Designing a minibinder for a PqqD family protein

A phenylalanine sits on one of the target's helices, its greasy ring in the company of charged side chains. The target is a PqqD family protein from an Anaerolineales bacterium, and the site runs from this helical patch across neighbouring strands and loops. The structures here are computed, and every effect on binding is a judgement drawn from how a structure prediction model rated the interface, with nothing measured.

Target sequence: MIEQGTPKIAPEIIWRFMDDSAVVISPAGGNVRVLNGMGTIIWKMLAQEENTQSIHQYLVTHYEVSPEQAQQDLRTFLNDLTERGLLVW

Starting binder, 65 residues: QFIEAFEISESMYERLFPRSRGRAEEVYKKIKKLRKKKATKEIREEIRSLYIEFADFVVEFLKSQ

Modelled complex:
């Protein structure tokens, strides 16, 4: 089970969408991060306050990935965003 | 390539900096100087405002690649 609840983008975070990419900046952390592909889609869903179960279901439905692999990849990605201060739970 | 993410590298910053008549580099340098100061509320807000401007430079740069 990935993290329960609805993660939210932290209030100070700056982002901009481009075609298939997103630029994401944490002013406190100082690094400029670029997301693309599925990462951008997940970020869009987070910005719309989708919960983790909805995001997982979307991945399993729209990509050729097992539910178990999608869960692991999503957990890794969300944990990375959380460690960087981009998400709060 | 299930989920891809990367940090903007120093070499990418070097290609970004001349753009916008040097404003991108000016903003980046000001951020670095402010980050060395005591992090008052005013300093944090100024850094955030500069990052808002910087994000637009990064987007324009990436679109040009």
């Amino acid at each position: 089970m990935i993290e329960q609840g609805t993660p939210k983008i932290a209030p100070e975070i700056i982002w901009r969408f481009m075609d298939d990419s997103a630029v994401v900046i944490s002013p406190a952390g100082g690094n400029v991060r670029v997301l693309n592909g599925m990462g951008t889609i997940i970020w869009k869903m987070l910005a719309q306050e989708e919960n983790t179960q909805s995001i997982h279901q979307y991945l399993v439905t729209h990509y050729e990935v097992s539910p178990e692999q999608a869960q692991q990849d999503l957990r890794t990605f969300l944990n990375d965003l959380t460690e960087r201060g981009l998400l709060v739970w | 390539q299930f989920i891809e993410a990367f940090e903007i590298s120093e070499s990418m910053y070097e290609r970004l900096f001349p753009r916008s008549r040097g404003r991108a580099e000016e903003v980046y340098k000001k951020i670095k100087k402010l980050r060395k100061k005591k992090a008052t509320k005013e300093i944090r807000e100024e850094i955030r405002s500069l990052y808002i401007e910087f994000a637009d430079f990064v987007v324009e740069f990436l679109k040009s690649q």

The binder begins with a loop lying against the target's helices, followed by a short strand that pairs with the target's backbone around Val34. Its second helix reaches the target loop at Pro27, and its third helix covers the target's Ile14, Arg16, Val23 and Ile25. Each candidate is compared with the parent, meaning the best design so far.

What happens with A5I in the binder's strand and I8F in the loop just after it? Predicted affinity increases. Ala5 touched the target's Arg33 and Leu35, and isoleucine extends that reach to Phe77 and Arg84. Phe8 keeps the backbone hydrogen bond and packing with target Val32 but gives up Val34. Fuller hydrophobic packing at position 5 is a plausible cause, though the swaps came together and neither can claim the credit. Both are carried forward.

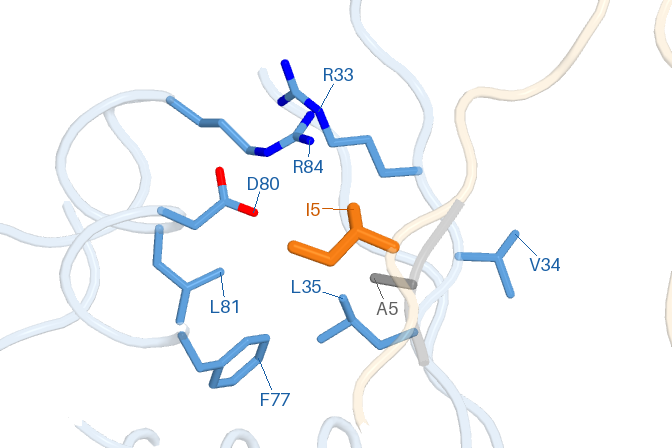
A5I, with the old side chain gray, the new one orange, and target residues including Arg33, Leu35, Phe77 and Arg84 blue. Throughout, dashed lines are the polar contacts of just the one model drawn; the description keeps to bonds found in a majority of the models.

How does I3Y fare in the binder's opening loop? Predicted affinity is higher, and this candidate becomes the parent. Ile3 lay against the target's Met38 and Phe77. Tyrosine leaves Met38, keeps Phe77, and both touches and hydrogen bonds to Asp80, while binder Phe2 gains a backbone bond to Met38 and contact with Ile42. The benefit may come from the hydroxyl or from how the whole loop settles.

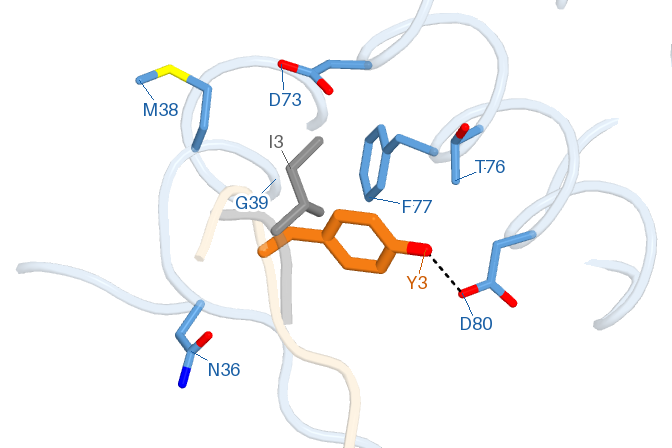
I3Y beside the target's Met38, Phe77 and Asp80.

What about F2W in that loop, together with I52M in the third helix? Predicted affinity is about the same, so the parent stays. Trp2 retains the phenylalanine's contacts, reaches target Phe77 and hydrogen bonds to Asp73. Met52 still rests on target Ile14 and adds a backbone hydrogen bond to Arg16, while binder Phe6 slips off Val34. Extra contacts need not add up to a better design.

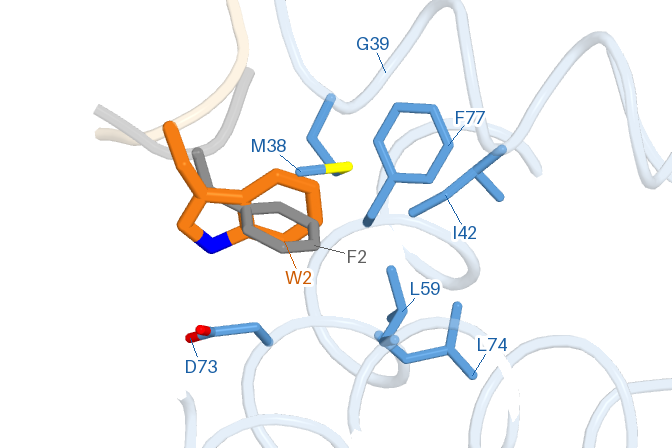
F2W among the target's Met38, Ile42, Asp73 and Phe77.

Suppose we combine F2Y in the loop, F6Y in the strand and V59P in the third helix: what follows? Predicted affinity decreases sharply. Tyr2 loses the packing against target Met38, Ile42 and Asp73, whereas Tyr6 behaves much as phenylalanine did. Pro59 keeps target Arg16 and Met18 but loses Val23. Proline lacks the amide hydrogen a helix relies on, so strain there is a reasonable suspect, although no swap is isolated.

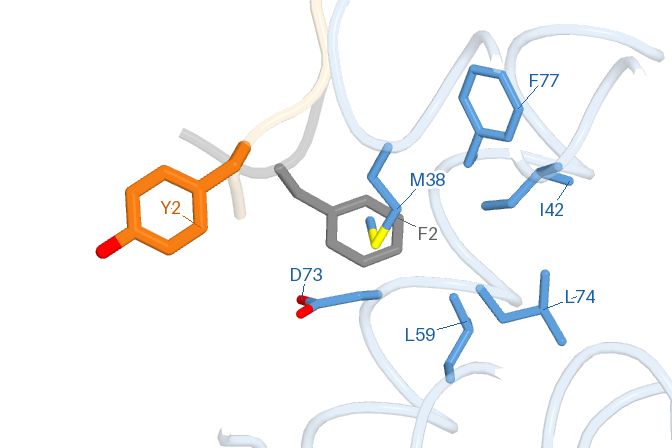
F2Y near the target's Met38, Ile42 and Asp73.

And what does proline do in the opening loop, as Y3P? Predicted affinity holds roughly level, and the parent keeps Tyr3. Proline gives up target Asp80 and nestles against Met38, Ile42 and Phe77, taking over the Met38 and Ile42 contacts from binder Phe2. Binder Ile5 also regains Phe77. Compact hydrophobic packing can apparently stand in for the tyrosine's hydrogen bond.

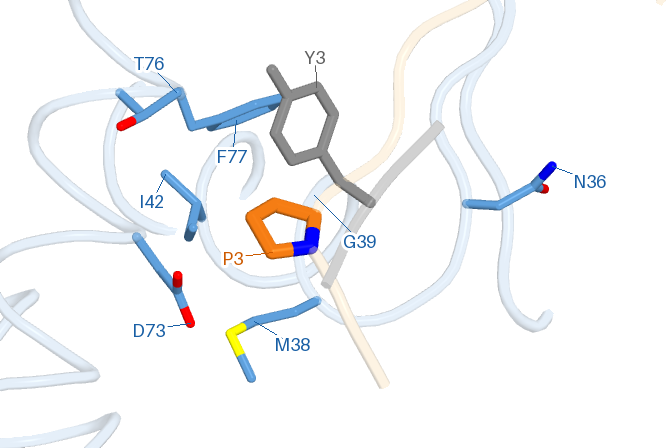
Y3P with the target's Met38, Ile42 and Phe77.

What would you expect from E7H in the strand with Y51L in the third helix? Predicted affinity is far lower. Glu7 formed salt bridges with the target's Arg33 and Arg84, and histidine finds no lasting partner. Leu51 still touches target Ile25 and Pro27 but trades Gly30 for Ile14. Lost charge pairing and a lost aromatic ring could each be responsible.

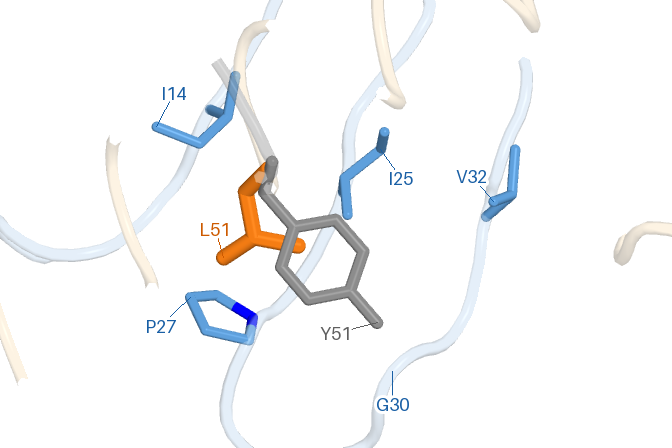
Y51L amid the target's Ile14, Ile25, Pro27 and Gly30.

Does E4Y, just before the binder's strand, make a difference? Predicted affinity hardly moves, and the swap is not kept. Glu4 holds target Asn36 through a bond between backbones, which tyrosine preserves while adding some packing on the same residue. This position seems to work mainly through its main chain.

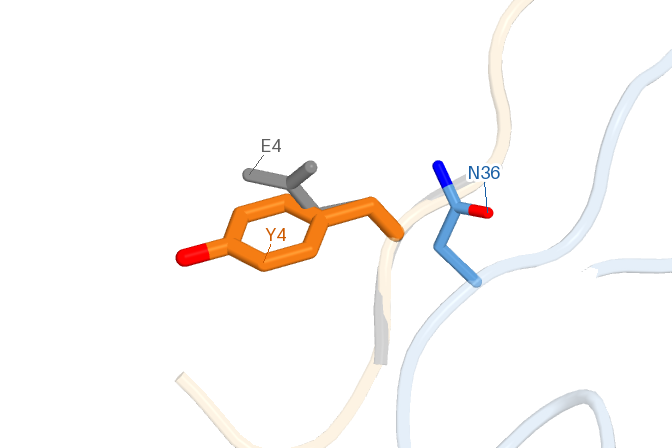
E4Y next to the target's Asn36.

How about I52A and V59I, both in the third helix? Predicted affinity is essentially unchanged, and the parent stands. Ala52 no longer reaches target Ile14, though it makes a backbone hydrogen bond to Arg16. Ile59 covers the same Arg16, Met18 and Val23 that valine did. Either both positions tolerate a change in size, or their effects cancel.

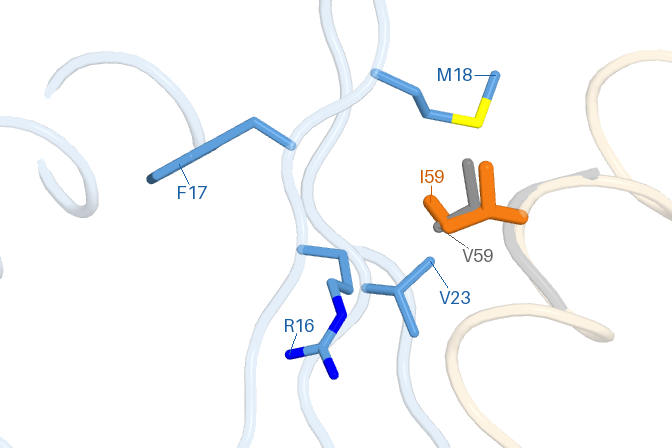
V59I facing the target's Arg16, Met18 and Val23.

What does Y51I do by itself? Predicted affinity decreases steeply. The tyrosine lay across the target's Ile25, Pro27 and Gly30, but with isoleucine the binder cannot be placed reliably, so there are no new contacts to read. Since leucine also appeared in a much weaker prediction, the likely lesson is that a branched aliphatic side chain cannot replace a broad ring against this target loop.

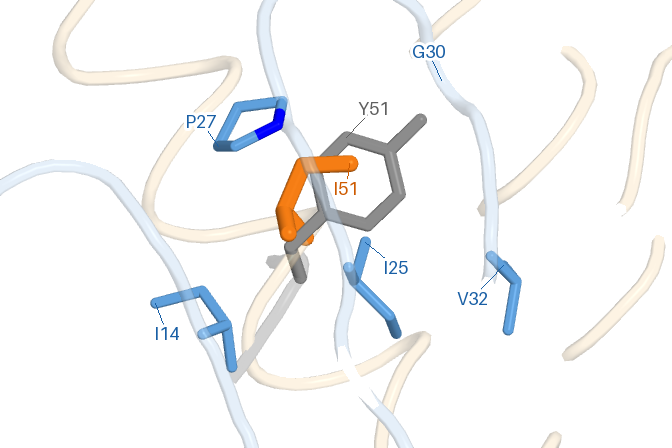
Y51I with the target's Ile25, Pro27 and Gly30.

Where do we land with I5L in the strand plus I47A and L62E in the third helix? Predicted affinity is much lower. Leu5 keeps target Arg33 but loses Leu35 and Arg84, and the strand pairing shifts, with target Val34 now bonding to binder Glu4 in place of Phe6. Ala47 loses only a glancing touch on target Pro27, and Glu62 puts a charge against greasy Met18. Leucine favors strands less than isoleucine does, which may explain the shift, but the new charge could also contribute.

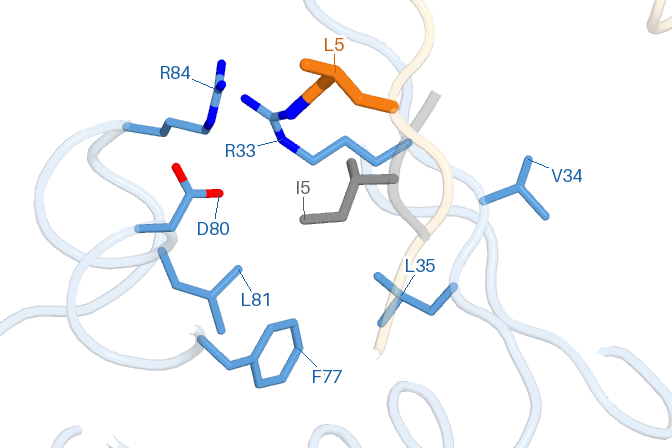
I5L among the target's Arg33, Leu35, Phe77 and Arg84.

What comes of A55W, also in the third helix? Predicted affinity decreases greatly. Ala55 sat against target Arg16, and the tryptophan version yields no trustworthy arrangement of the complex. The helix probably lies too close to the target here to admit so large a ring.

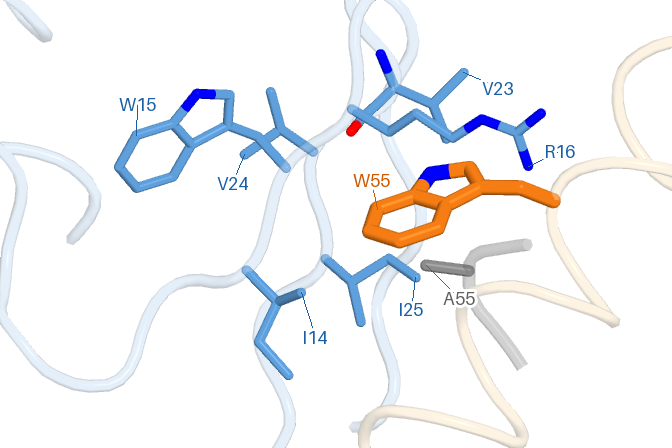
A55W near the target's Ile14, Arg16, Val23 and Ile25.

How does a candidate with F2G in the loop, F6L in the strand and R48E in the third helix compare? Its predicted affinity is far lower. Gly2 and Leu6 keep their backbone bonds but lose their side-chain packing. Arg48 had hydrogen bonded to the backbone of target Glu12 and lain against Ile14, whereas glutamate brings a negative charge close to that acidic Glu12. Repulsion is a likely cost, perhaps compounded by a floppier opening loop.

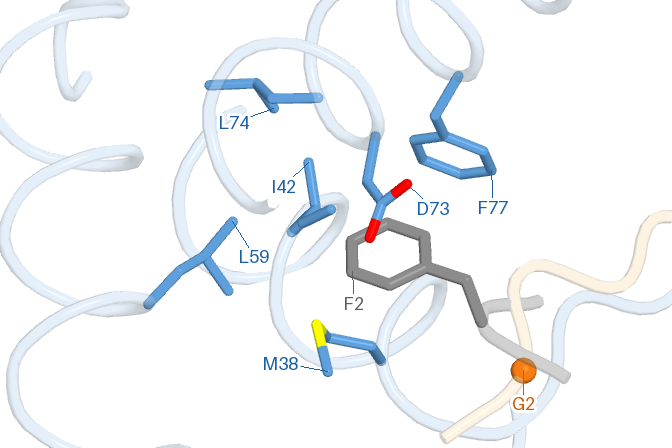
F2G beside the target's Met38, Ile42 and Asp73.

What if Y3P returns, now with F6R in the strand and V59A in the third helix? Predicted affinity increases, and all three swaps pass into the new parent. Pro3 again leaves target Asp80 to sit on Met38, Ile42 and Phe77. Binder Phe2 and Glu4 make new contacts with target Asn36, and Ile5 reaches Phe77. Arg6 keeps the backbone bond to target Val34 without the packing, and Ala59 keeps Arg16 and Met18 without Val23. Y3P alone was neutral, so the other swaps or the combination presumably matter, but the contacts do not show how.

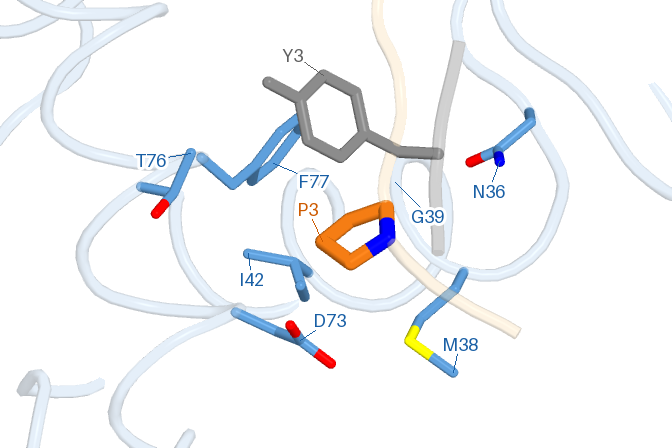
Y3P near the target's Asn36, Met38, Ile42 and Phe77.

How does this parent respond to Y51W? Predicted affinity stays about the same, and tyrosine is retained. Tryptophan covers the target's Ile25, Pro27 and Gly30 just as tyrosine does, and adds Val32. That supports the idea that this spot wants a large, flat aromatic face, with no special need for the hydroxyl.

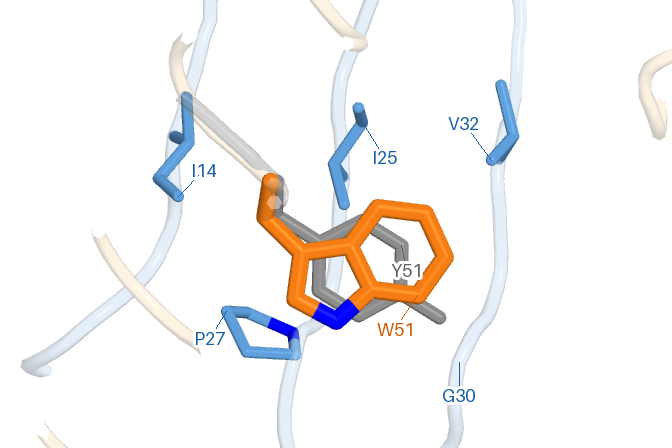
Y51W against the target's Ile25, Pro27, Gly30 and Val32.

What is the result of Q1W and F2M at the binder's tip, with R35T in its second helix? Predicted affinity is lower. Gln1 touched only target Met38, while tryptophan also spreads over the target's Leu59, Val65, Ala70 and Asp73, hydrogen bonding to the aspartate. Met2 touches Asp73 too. Thr35, however, loses the arginine's hydrogen bonds to the target backbone at Pro27, Ala28 and Gly29, and binder Tyr51 leaves Gly30. The loss at that loop seems to outweigh anything gained at the tip.

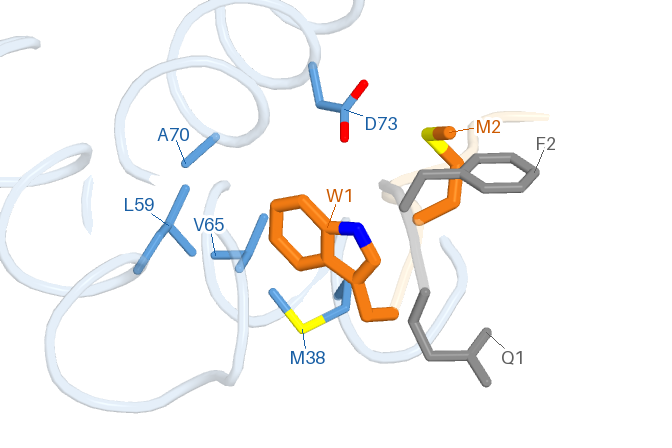
Q1W and F2M with the target's Met38, Leu59, Val65, Ala70 and Asp73.

What does a charge in the third helix, through I52E, bring? Predicted affinity is little changed, so Ile52 remains. Glutamate keeps the contact with target Ile14 and adds a salt bridge and a backbone hydrogen bond to Arg16. The ion pair may only repay the cost of drawing its charges away from water.

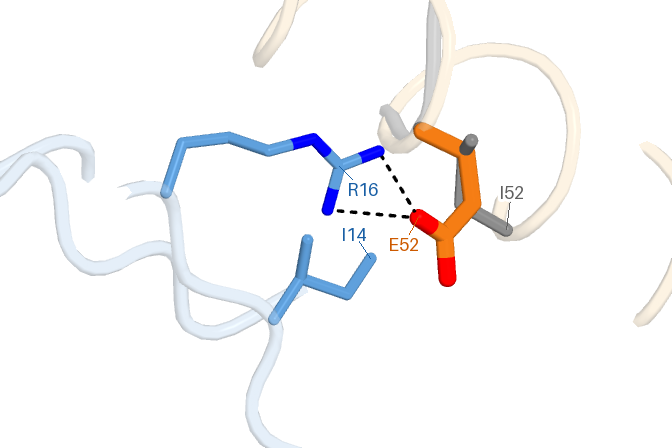
I52E alongside the target's Ile14 and Arg16.

Which way do R35K in the second helix and Y51H and I52L in the third take us? Predicted affinity decreases. Lys35 bonds to the target backbone at Pro27 and Ala28 but misses Gly29. His51 keeps target Pro27 and picks up Ile14 while losing Ile25 and Gly30, and Leu52 rests on Ile14 as before. Position 52 has been forgiving, so the smaller ring and the lysine's narrower hydrogen bonding are the likelier causes.

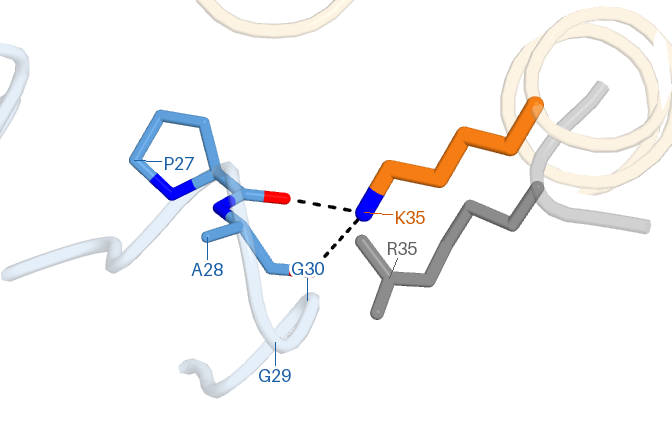
R35K at the target's Pro27, Ala28, Gly29 and Gly30.

Does A39Q, in the loop between the binder's second and third helices, change anything? Predicted affinity is about level, and the parent is kept. Neither alanine nor glutamine makes lasting contact with the target, which probably explains the indifference.

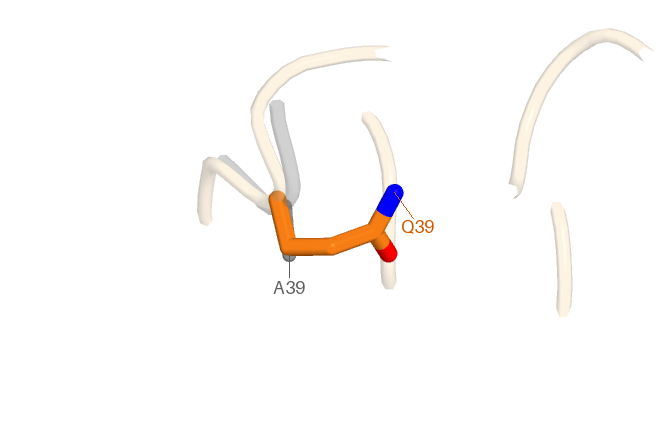
A39Q, with no target residue near enough to be drawn.

What should we make of R48N, A59F and L62K along the third helix? Predicted affinity is much lower. Asn48 keeps target Ile14 but loses Glu12 and the hydrogen bond to its backbone. Phe59 stays on target Met18 and exchanges Arg16 for Ser21. Lys62 holds target Val34 but comes off Met18, as does binder Lys63. The lost arginine, the added bulk and a charge on a hydrophobic patch may all play a part.

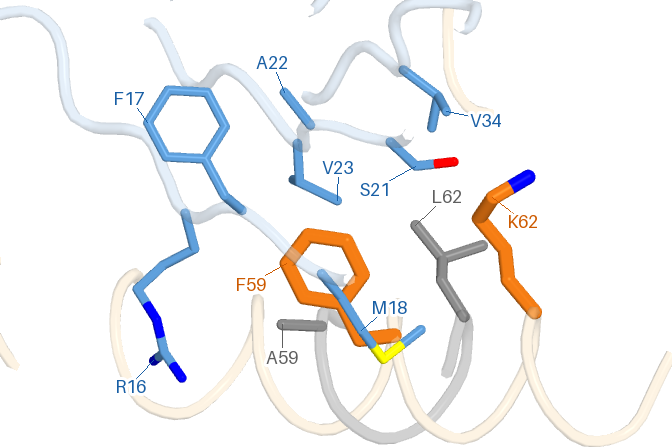
A59F and L62K near the target's Arg16, Met18, Ser21 and Val34.

The best design overall is therefore the parent carrying I3P, A5I, F6R, I8F and V59A relative to the start. Its predicted affinity is far higher than the starting binder's, and its interface is modelled with confidence.

Final sequence: QFPEIREFSESMYERLFPRSRGRAEEVYKKIKKLRKKKATKEIREEIRSLYIEFADFVAEFLKSQ

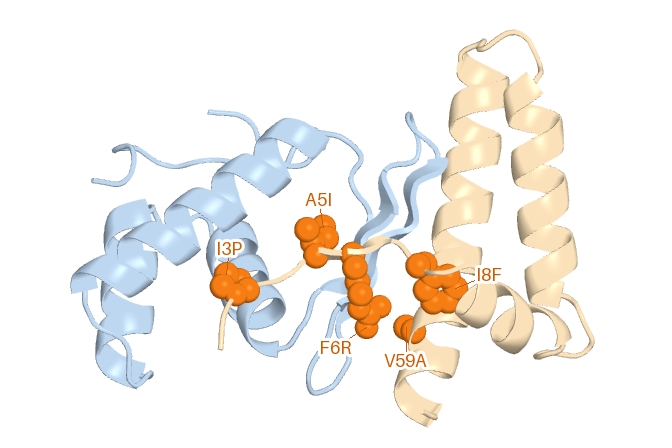
The whole final complex, with the target pale blue, the binder pale orange and the side chains that differ from the start as orange spheres.

So what does this target want? The predictions favor a binder whose backbone pairs with the target's Val32, Val34 and Asn36. Along that stretch they favor isoleucine at position 5, against the target's Leu35, Phe77 and Leu81, and glutamate at 7, paired with Arg33 and Arg84. Position 3 should cover target Phe77, with proline or tyrosine, while positions 4 and 6 appear to act mostly through their backbones.

On the binder's helices, the predictions favor a large aromatic ring at 51 and a small side chain at 55, the lessons best supported by single swaps. Combined swaps suggest keeping arginines at 35 and 48 to bond with the target's loop backbones, a small or medium aliphatic residue at 59, and a hydrophobic one at 62 against target Met18. Positions 39 and 52 allow some freedom. The things to avoid are an aliphatic residue at 51 and bulk at 55 and, less certainly, proline within the third helix, a charge at 62 and an acid facing the target's Glu12.